# Minibinder interface with TraR

The starting design was a 93-residue minibinder that laid its second and third helices, and the loop between them, across a mostly helical face of the conjugal transfer protein TraR from Treponema sp. All structures and binding effects here were computed, and none was tested experimentally.

Target sequence: MKKDFIEKQKQKLIELKNELLATINGHNEQVSDIAGVSEPGDEADIASQRIEGTLMNELGEQSTRRLNMINAALDRIEQNQYGICLLCEKPIPESRLEVLPYAPLCVDCQARQERRDR

Starting design: SMAEMVEEVFEKLIEFADKYGFEKVRVVAEGFLNMVKLLDLTLDQMIFLVRVLIRGVKKEAKDKPEVKEEAEEMIRELEEVLRKLEEERAARQ

Predicted complex (target, then binder):
């Protein structure tokens, strides 16, 4: 894999990391402030608050998982292992890494994983 | 795509928030835009984000009566995107 491509991907991953950290860190207080405007005591409002709480928790979990994937990809760059599928150990095509810089799996292994997780 | 439509209205909201000093809305909208761009959000998740921003614009607008018309127009644009997301969710069921 070309040194120039890996350096390009490293910069993309750093940018994605910073954007995601800013999202996570900068929003906790202000998102809480504007998200929690439902009036107390209404049964419909309680059900809506529950659904919104679940969605907010899902977003937090997705953000954390994405941040972990980005950090893991940066670690693989540091260890000269970037672009190797974690399951089959075959190279991940550069075209896939262009779209998904933090991809841990090739397309085939990713598709297998998604079928199992269904 | 639904995600592209949401990105476009969030970018417009960020410009609005920056222009009129809706600082809480601006910070939240920037983070939500990043989530839409970086994560594969469901329709329910995108609907949630739009609803939060509508509430945020309404809340902050109470302290800015001089831009009431501009805020109402921005809210109408967000509500149109919300309507389209809800229609798409209903169509997929």
């Amino acid at each position: 894999m070309k040194k120039d491509f890996i350096e390009k991907q490293k910069q993309k991953l750093i940018e994605l990391k910073n954007e995601l950290l800013a999202t996570i860190n900068g929003h906790n207080e202000q998102v809480s402030d504007i998200a929690g405007v439902s009036e107390p005591g209404d049964e419909a409002d309680i059900a809506s608050q529950r659904i919104e709480g679940t969605l907010m928790n899902e977003l937090g979990e997705q953000s954390t998982r994405r941040l972990n994937m980005i950090n893991a990809a940066l670690d693989r760059i540091e260890q000269n292992q970037y672009g190797i599928c974690l399951l089959c150990e075959k190279p991940i095509p550069e075209s896939r890494l262009e779209v998904l810089p933090y991809a841990p799996l090739c397309v085939d292994c990713q598709a297998r994983q998604e079928r199992r997780d269904r | 795509s639904m995600a592209e439509m949401v990105e476009e209205v969030f970018e417009k909201l960020i410009e609005f928030a920056d222009k009129y000093g809706f600082e809480k809305v601006r910070v939240v909208a920037e983070g939500f835009l990043n989530m839409v761009k970086l994560l594969d959000l469901t329709l329910d998740q995108m609907i949630f984000l739009v609803r939060v921003l509508i509430r945020g614009v309404k809340k902050e607008a109470k302290d800015k009566p001089e831009v009431k018309e501009e805020a109402e127009e921005m809210i109408r644009e967000l509500e149109e995107v919300l309507r389209k997301l809800e229609e798409e969710r209903a169509a997929r069921q």

Along binder helix 2, V28, F32, M35 and L38 formed a hydrophobic ridge running from target I34 to L16. On helix 3, F48 lay against target L55, M56 and L59, flanked by polar contacts from Q45 and R55. Each variant was compared with the parent sequence, meaning the best design up to that point.

## The polar rim and the helix 2 ridge

The first variant combined Q45L and K59R. Binder Q45 had hydrogen-bonded to target E58 and Q62, and K59 had formed a salt bridge with target D33. Predicted affinity was about unchanged. L45 rested on target L55 and E58, and R59 on target A35 and G36, so new packing may have offset the lost polar bonds.

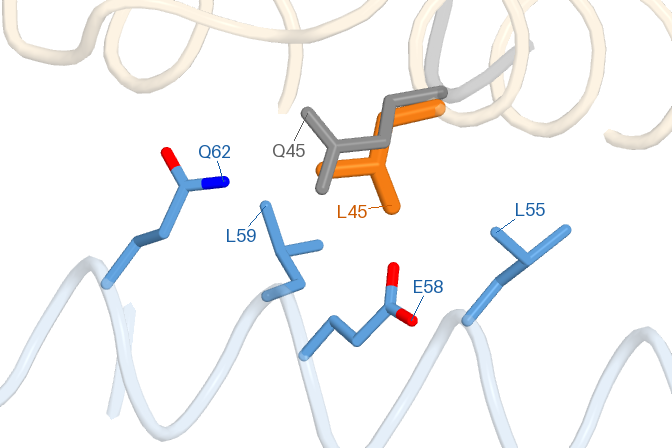
Q45L beside target L55, E58, L59 and Q62, with the old side chain gray, the new one orange and target residues blue. Dashes in these pictures mark polar contacts in a single prediction; some don't hold up in repeat predictions, and the text doesn't count them.

E23P and V27E changed a glutamate with no lasting target contact and a valine lying against target Q30. The variant scored about level with the parent sequence. E27 added a hydrogen bond to target Q30 while binder N34 lost one to target T23, possibly an even trade.

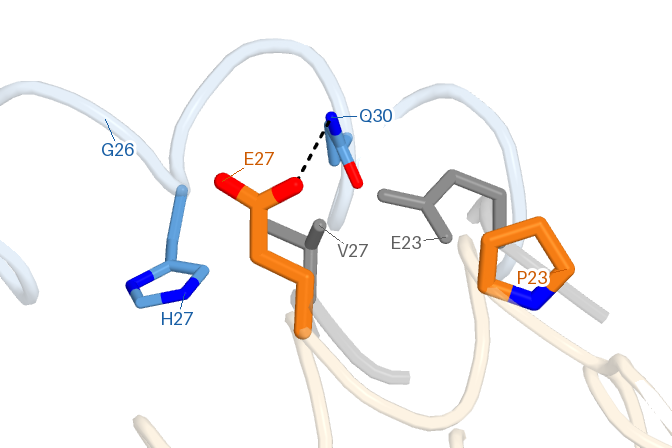
V27E and E23P with target G26, H27 and Q30.

L38F came with D44L. Binder L38 had nestled against target L16, E19 and L20, while D44 only grazed target L55. The pair was predicted to diminish binding. L44 settled on target L55, but F38 lost target L20 and binder Q45 lost its bond to target E58. A flat ring may fit this spot less well than leucine.

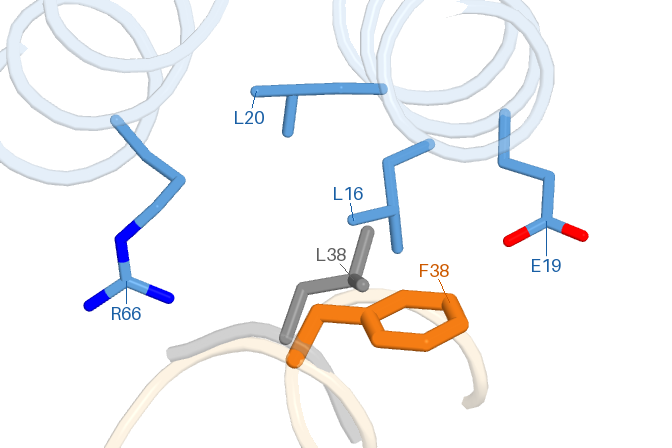
L38F with target L16, E19, L20 and R66.

E23L, outside the contact surface, accompanied V28Q, at a valine that had touched target H27, Q30, V31 and I34. Predicted affinity fell. Q28 made only a hydrogen bond to target Q30, and binder K24 lost its salt bridge to target D33. The amide was probably a poor substitute for compact nonpolar packing.

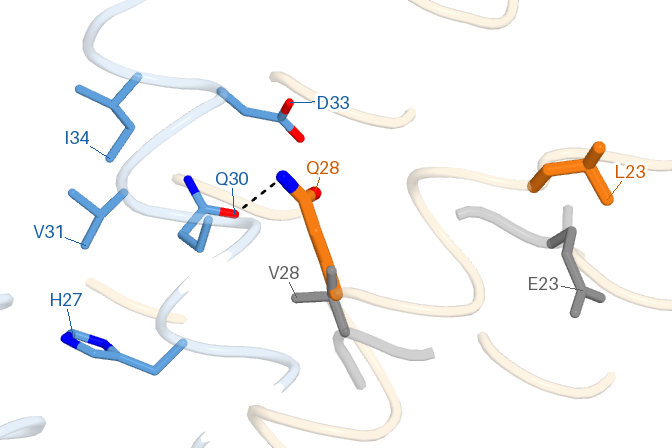
V28Q and E23L with target H27, Q30, V31, D33 and I34.

## The loop end and helix 3

L38Y and L39R replaced adjacent leucines, the first against target L16, E19 and L20, the second against target Q62, S63 and R66. The variant scored far below the parent sequence. It could not be placed reliably on the target, so crowding by tyrosine and repulsion from target R66 were only conjectures.

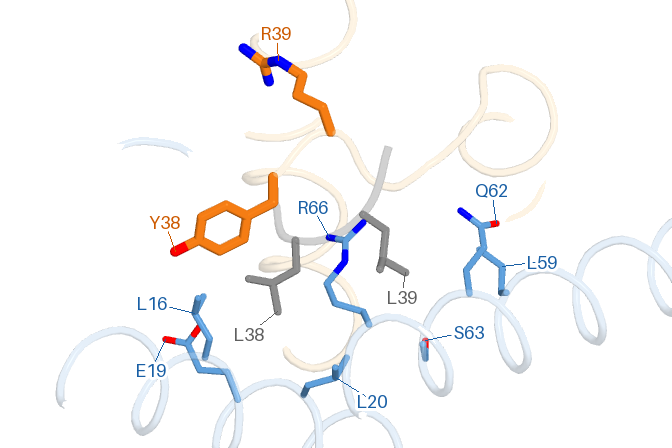
L38Y and L39R laid onto the parent's pose, near target L16, E19, L20, Q62, S63 and R66.

L38V shortened the leucine beside target L20, and R55K replaced an arginine that bonded to target E52 and the A35 backbone. This design was expected to be a much weaker binder. No dependable pose emerged, though both shorter side chains may have struggled to reach their partners.

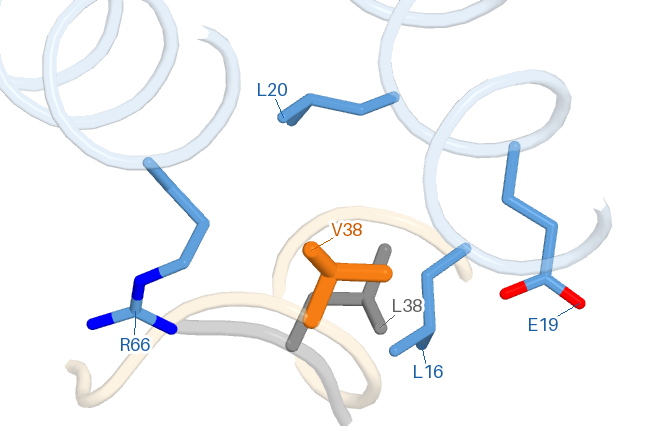
L38V with target L16, E19, L20 and R66.

L39D and Q45E put acids where leucine had met target Q62, S63 and R66 and glutamine had bonded to target E58 and Q62. Predicted affinity fell sharply, and the binding geometry was uncertain. Lost nonpolar packing and repulsion between binder E45 and target E58 were plausible causes.

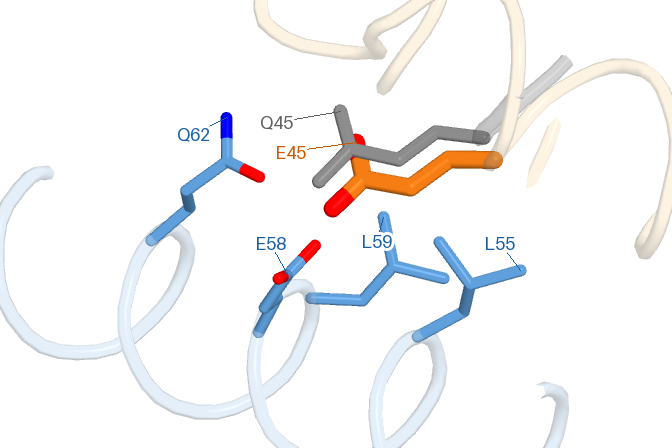
Q45E laid onto the parent's pose, near target L55, E58, L59 and Q62.

L39Y and R55Y exchanged the leucine beside target R66 and the arginine paired with target E52 for tyrosines. The variant was predicted to bind far worse. Its contacts could not be assigned with confidence, but a neutral tyrosine could not have kept the salt bridge.

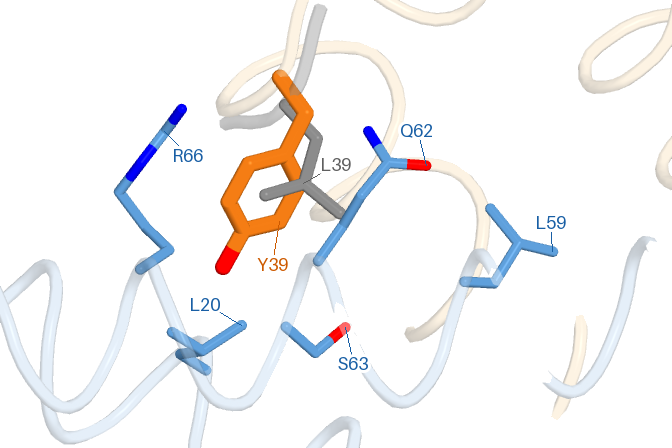
L39Y laid onto the parent's pose, near target L20, L59, Q62, S63 and R66.

G31L was paired with F48R. Binder G31 had scarcely reached target T23 and H27, while F48 lay on target E52, L55, M56 and L59. The mutations were predicted to boost binding, and both entered the parent sequence. L31 packed against target T23. R48 kept contact with target L55, hydrogen-bonded to target T54 and the I51 backbone, and formed a salt bridge with target E58. Filling the space over glycine and adding arginine's polar network may both have helped, but neither was tested alone.

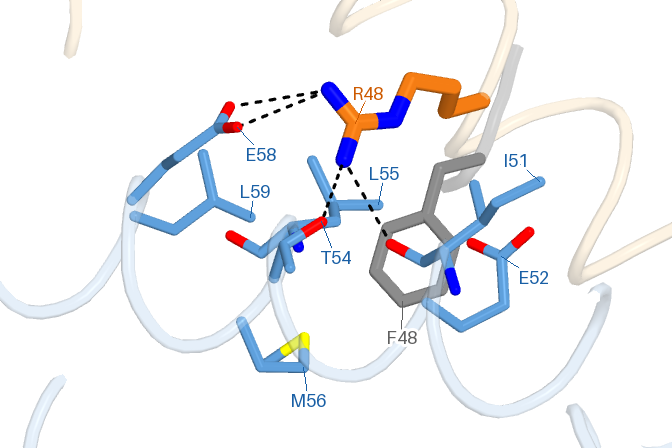
F48R among target I51, E52, T54, L55, M56, E58 and L59.

L38K and G56K altered the leucine now resting on target E19 and L20 and a glycine just brushing target I34. The variant scored below the new parent sequence. K38 formed a salt bridge with target E19 but left L20, and K56 reached target I34 while binder V28 lost target Q30 and V31. The added charge pair apparently did not repay the lost packing.

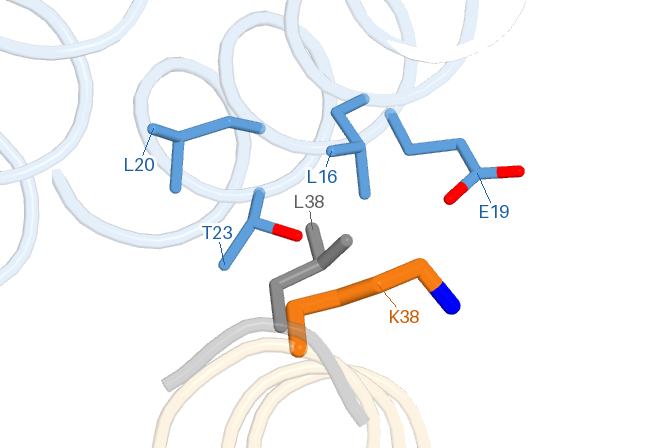
L38K with target L16, E19, L20 and T23.

K24S and L38M replaced a lysine paired with target D33 and the leucine on target E19 and L20. Binding was predicted to be worse. M38 kept leucine's contacts, whereas S24 only skimmed target I34. Losing the salt bridge was a likely cost, although methionine's flexibility could also have mattered.

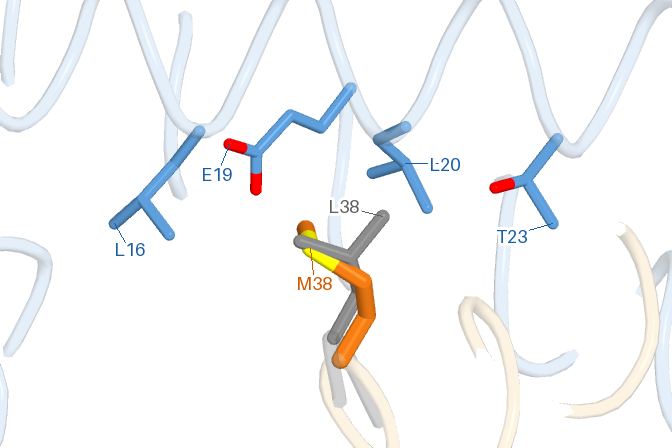
L38M with target L16, E19, L20 and T23.

L38Y, again beside target E19 and L20, was combined with R48W, at the arginine bonded to target I51, T54 and E58. Predicted affinity dropped steeply, and modeling gave no trustworthy placement. Tryptophan could not have reproduced arginine's charged network, and either ring may have been too bulky.

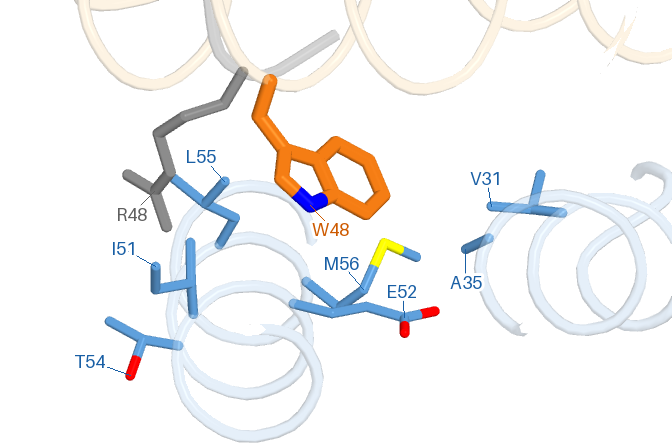
R48W with target V31, A35, I51, E52, T54, L55 and M56.

In the loop, L39P and L41I changed one leucine touching target Q62 and R66 and another at the fringe of target L59 and Q62. The result was expected to be a weaker binder. P39 met target R66 and L100, and I41 stayed marginal. Binder L38 lost its packing and its backbone bond to target R66, suggesting that proline had reshaped the end of helix 2.

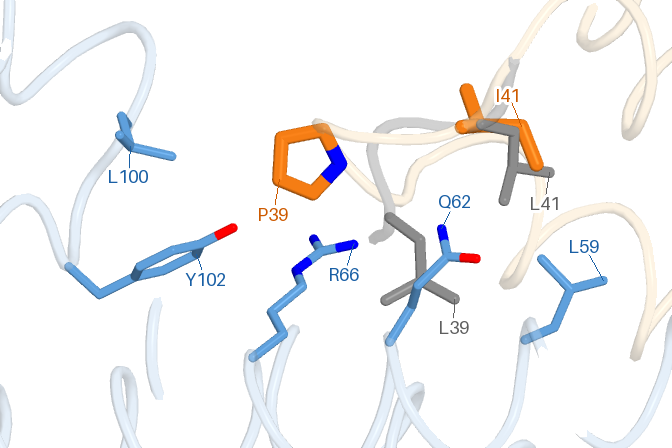
L39P and L41I with target L59, Q62, R66, L100 and Y102, the old binder laid onto the new pose.

## The central hydrophobic patch and its borders

L31F and L49I replaced leucines touching target T23 and L55, respectively. Predicted affinity rose, and both mutations were carried forward. F31 spanned target T23, H27, V31 and M56, while I49 stayed on target L55. Binder F32 gained target M56 and L59, and binder L41 also reached L59, although R55 and K59 lost hydrogen bonds to the target backbone. The ring probably filled the center more completely, but its effect was not separated from that of L49I.

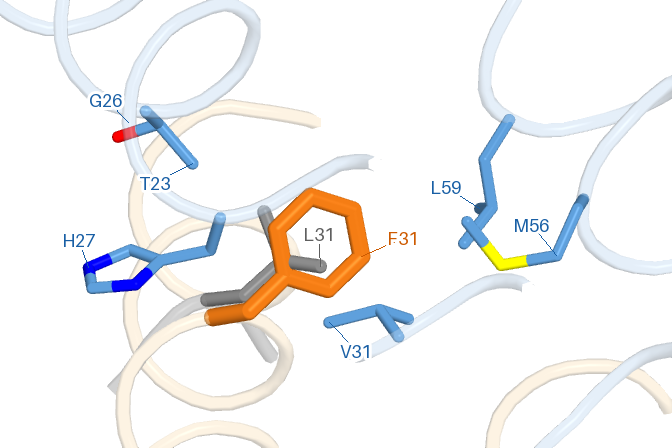
L31F among target T23, G26, H27, V31, M56 and L59.

V27A and L41Q changed residues lying against target Q30 and L59, respectively. The variant scored far below the parent sequence. Both new side chains made only glancing contact. Reduced packing on either side of the center likely outweighed a new salt bridge from binder K62 to target E39.

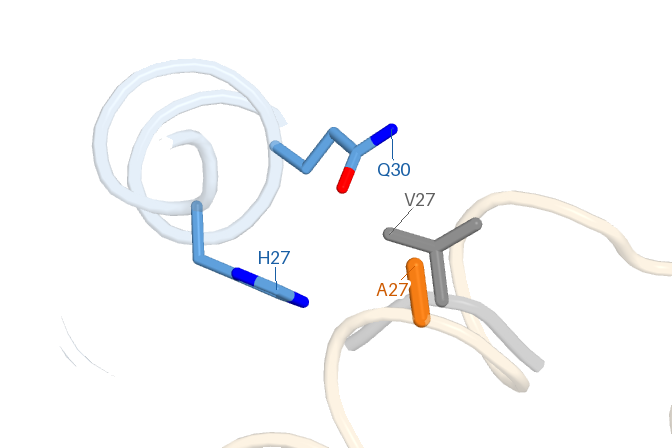
V27A with target H27 and Q30.

L41M and R48E replaced the leucine on target L59 and the arginine bonded to target I51, T54 and E58. Together they were predicted to diminish binding. M41 still reached target L59, but E48 merely leaned on target I51. Reversing the charge near target E58, with the loss of those bonds, was the likelier cause.

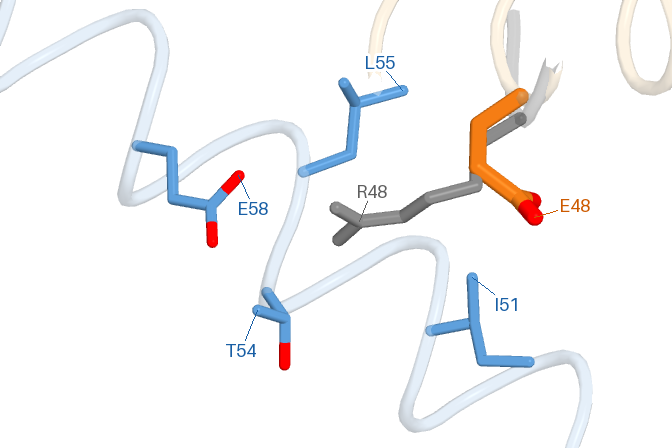
R48E with target I51, T54, L55 and E58.

L39H and Q45H altered the leucine against target Q62 and R66 and the glutamine bridging target E58 and Q62. The variant was predicted to bind much worse. H39 hydrogen-bonded to target T23 and S63, and H45 to target E58. However, binder F32 lost target M56 and L59, L38 lost target L20, and binder D44 came close to the like-charged target E58. The new bonds seemed to come at the expense of hydrophobic fit.

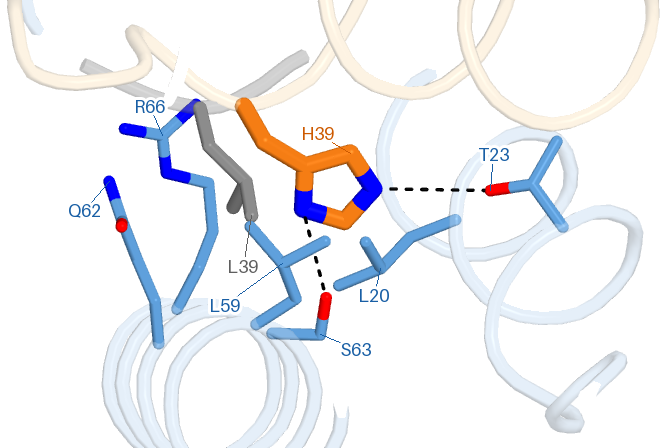
L39H with target L20, T23, L59, Q62, S63 and R66.

F32H and L41M changed the ring covering target L55, M56 and L59 and the leucine beside target L59. Predicted affinity fell. M41 kept its contact, while H32 hardly reached the patch, which suggested that a smaller, polar ring suited this oily surface poorly.

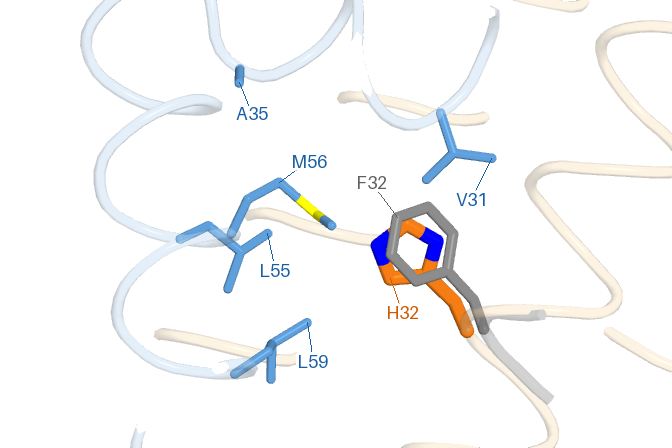
F32H with target V31, A35, L55, M56 and L59.

## The whole interface

The best design carried G31F, F48R and L49I. It scored far above the start, and its interface was modeled with confidence.

Final design: SMAEMVEEVFEKLIEFADKYGFEKVRVVAEFFLNMVKLLDLTLDQMIRIVRVLIRGVKKEAKDKPEVKEEAEEMIRELEEVLRKLEEERAARQ

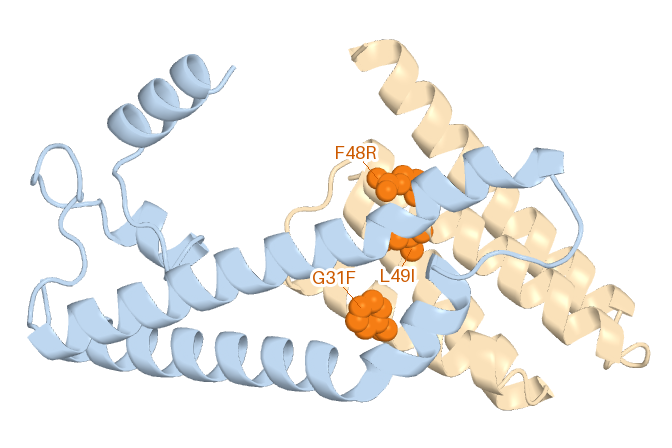
The final complex, with the target pale blue, the binder pale orange and the side chains that differ from the start as orange spheres.

The predictions favored a well-filled hydrophobic center, with binder F31 against target T23, H27, V31 and M56, and binder F32, M35, L41 and I49 covering target L55, M56 and L59. They also favored valines at binder positions 27 and 28, and leucines at 38 and 39 beside target L20 and R66. On helix 3, the preferred polar residues matched the target's acids: Q45 and R48 at target E58, and R55 at target E52.

Because mutations came in pairs, these preferences were inferences. Every variant replacing binder L38 or L39 scored lower, whereas substitutions at 45 and 59 (Q45L, K59R) and at 23 and 27 (E23P, V27E) were tolerated. The predictions argued against polar side chains at binder positions 28, 32 and 41, alanine at 27, proline at 39, tryptophan at 48, and acids facing target E58.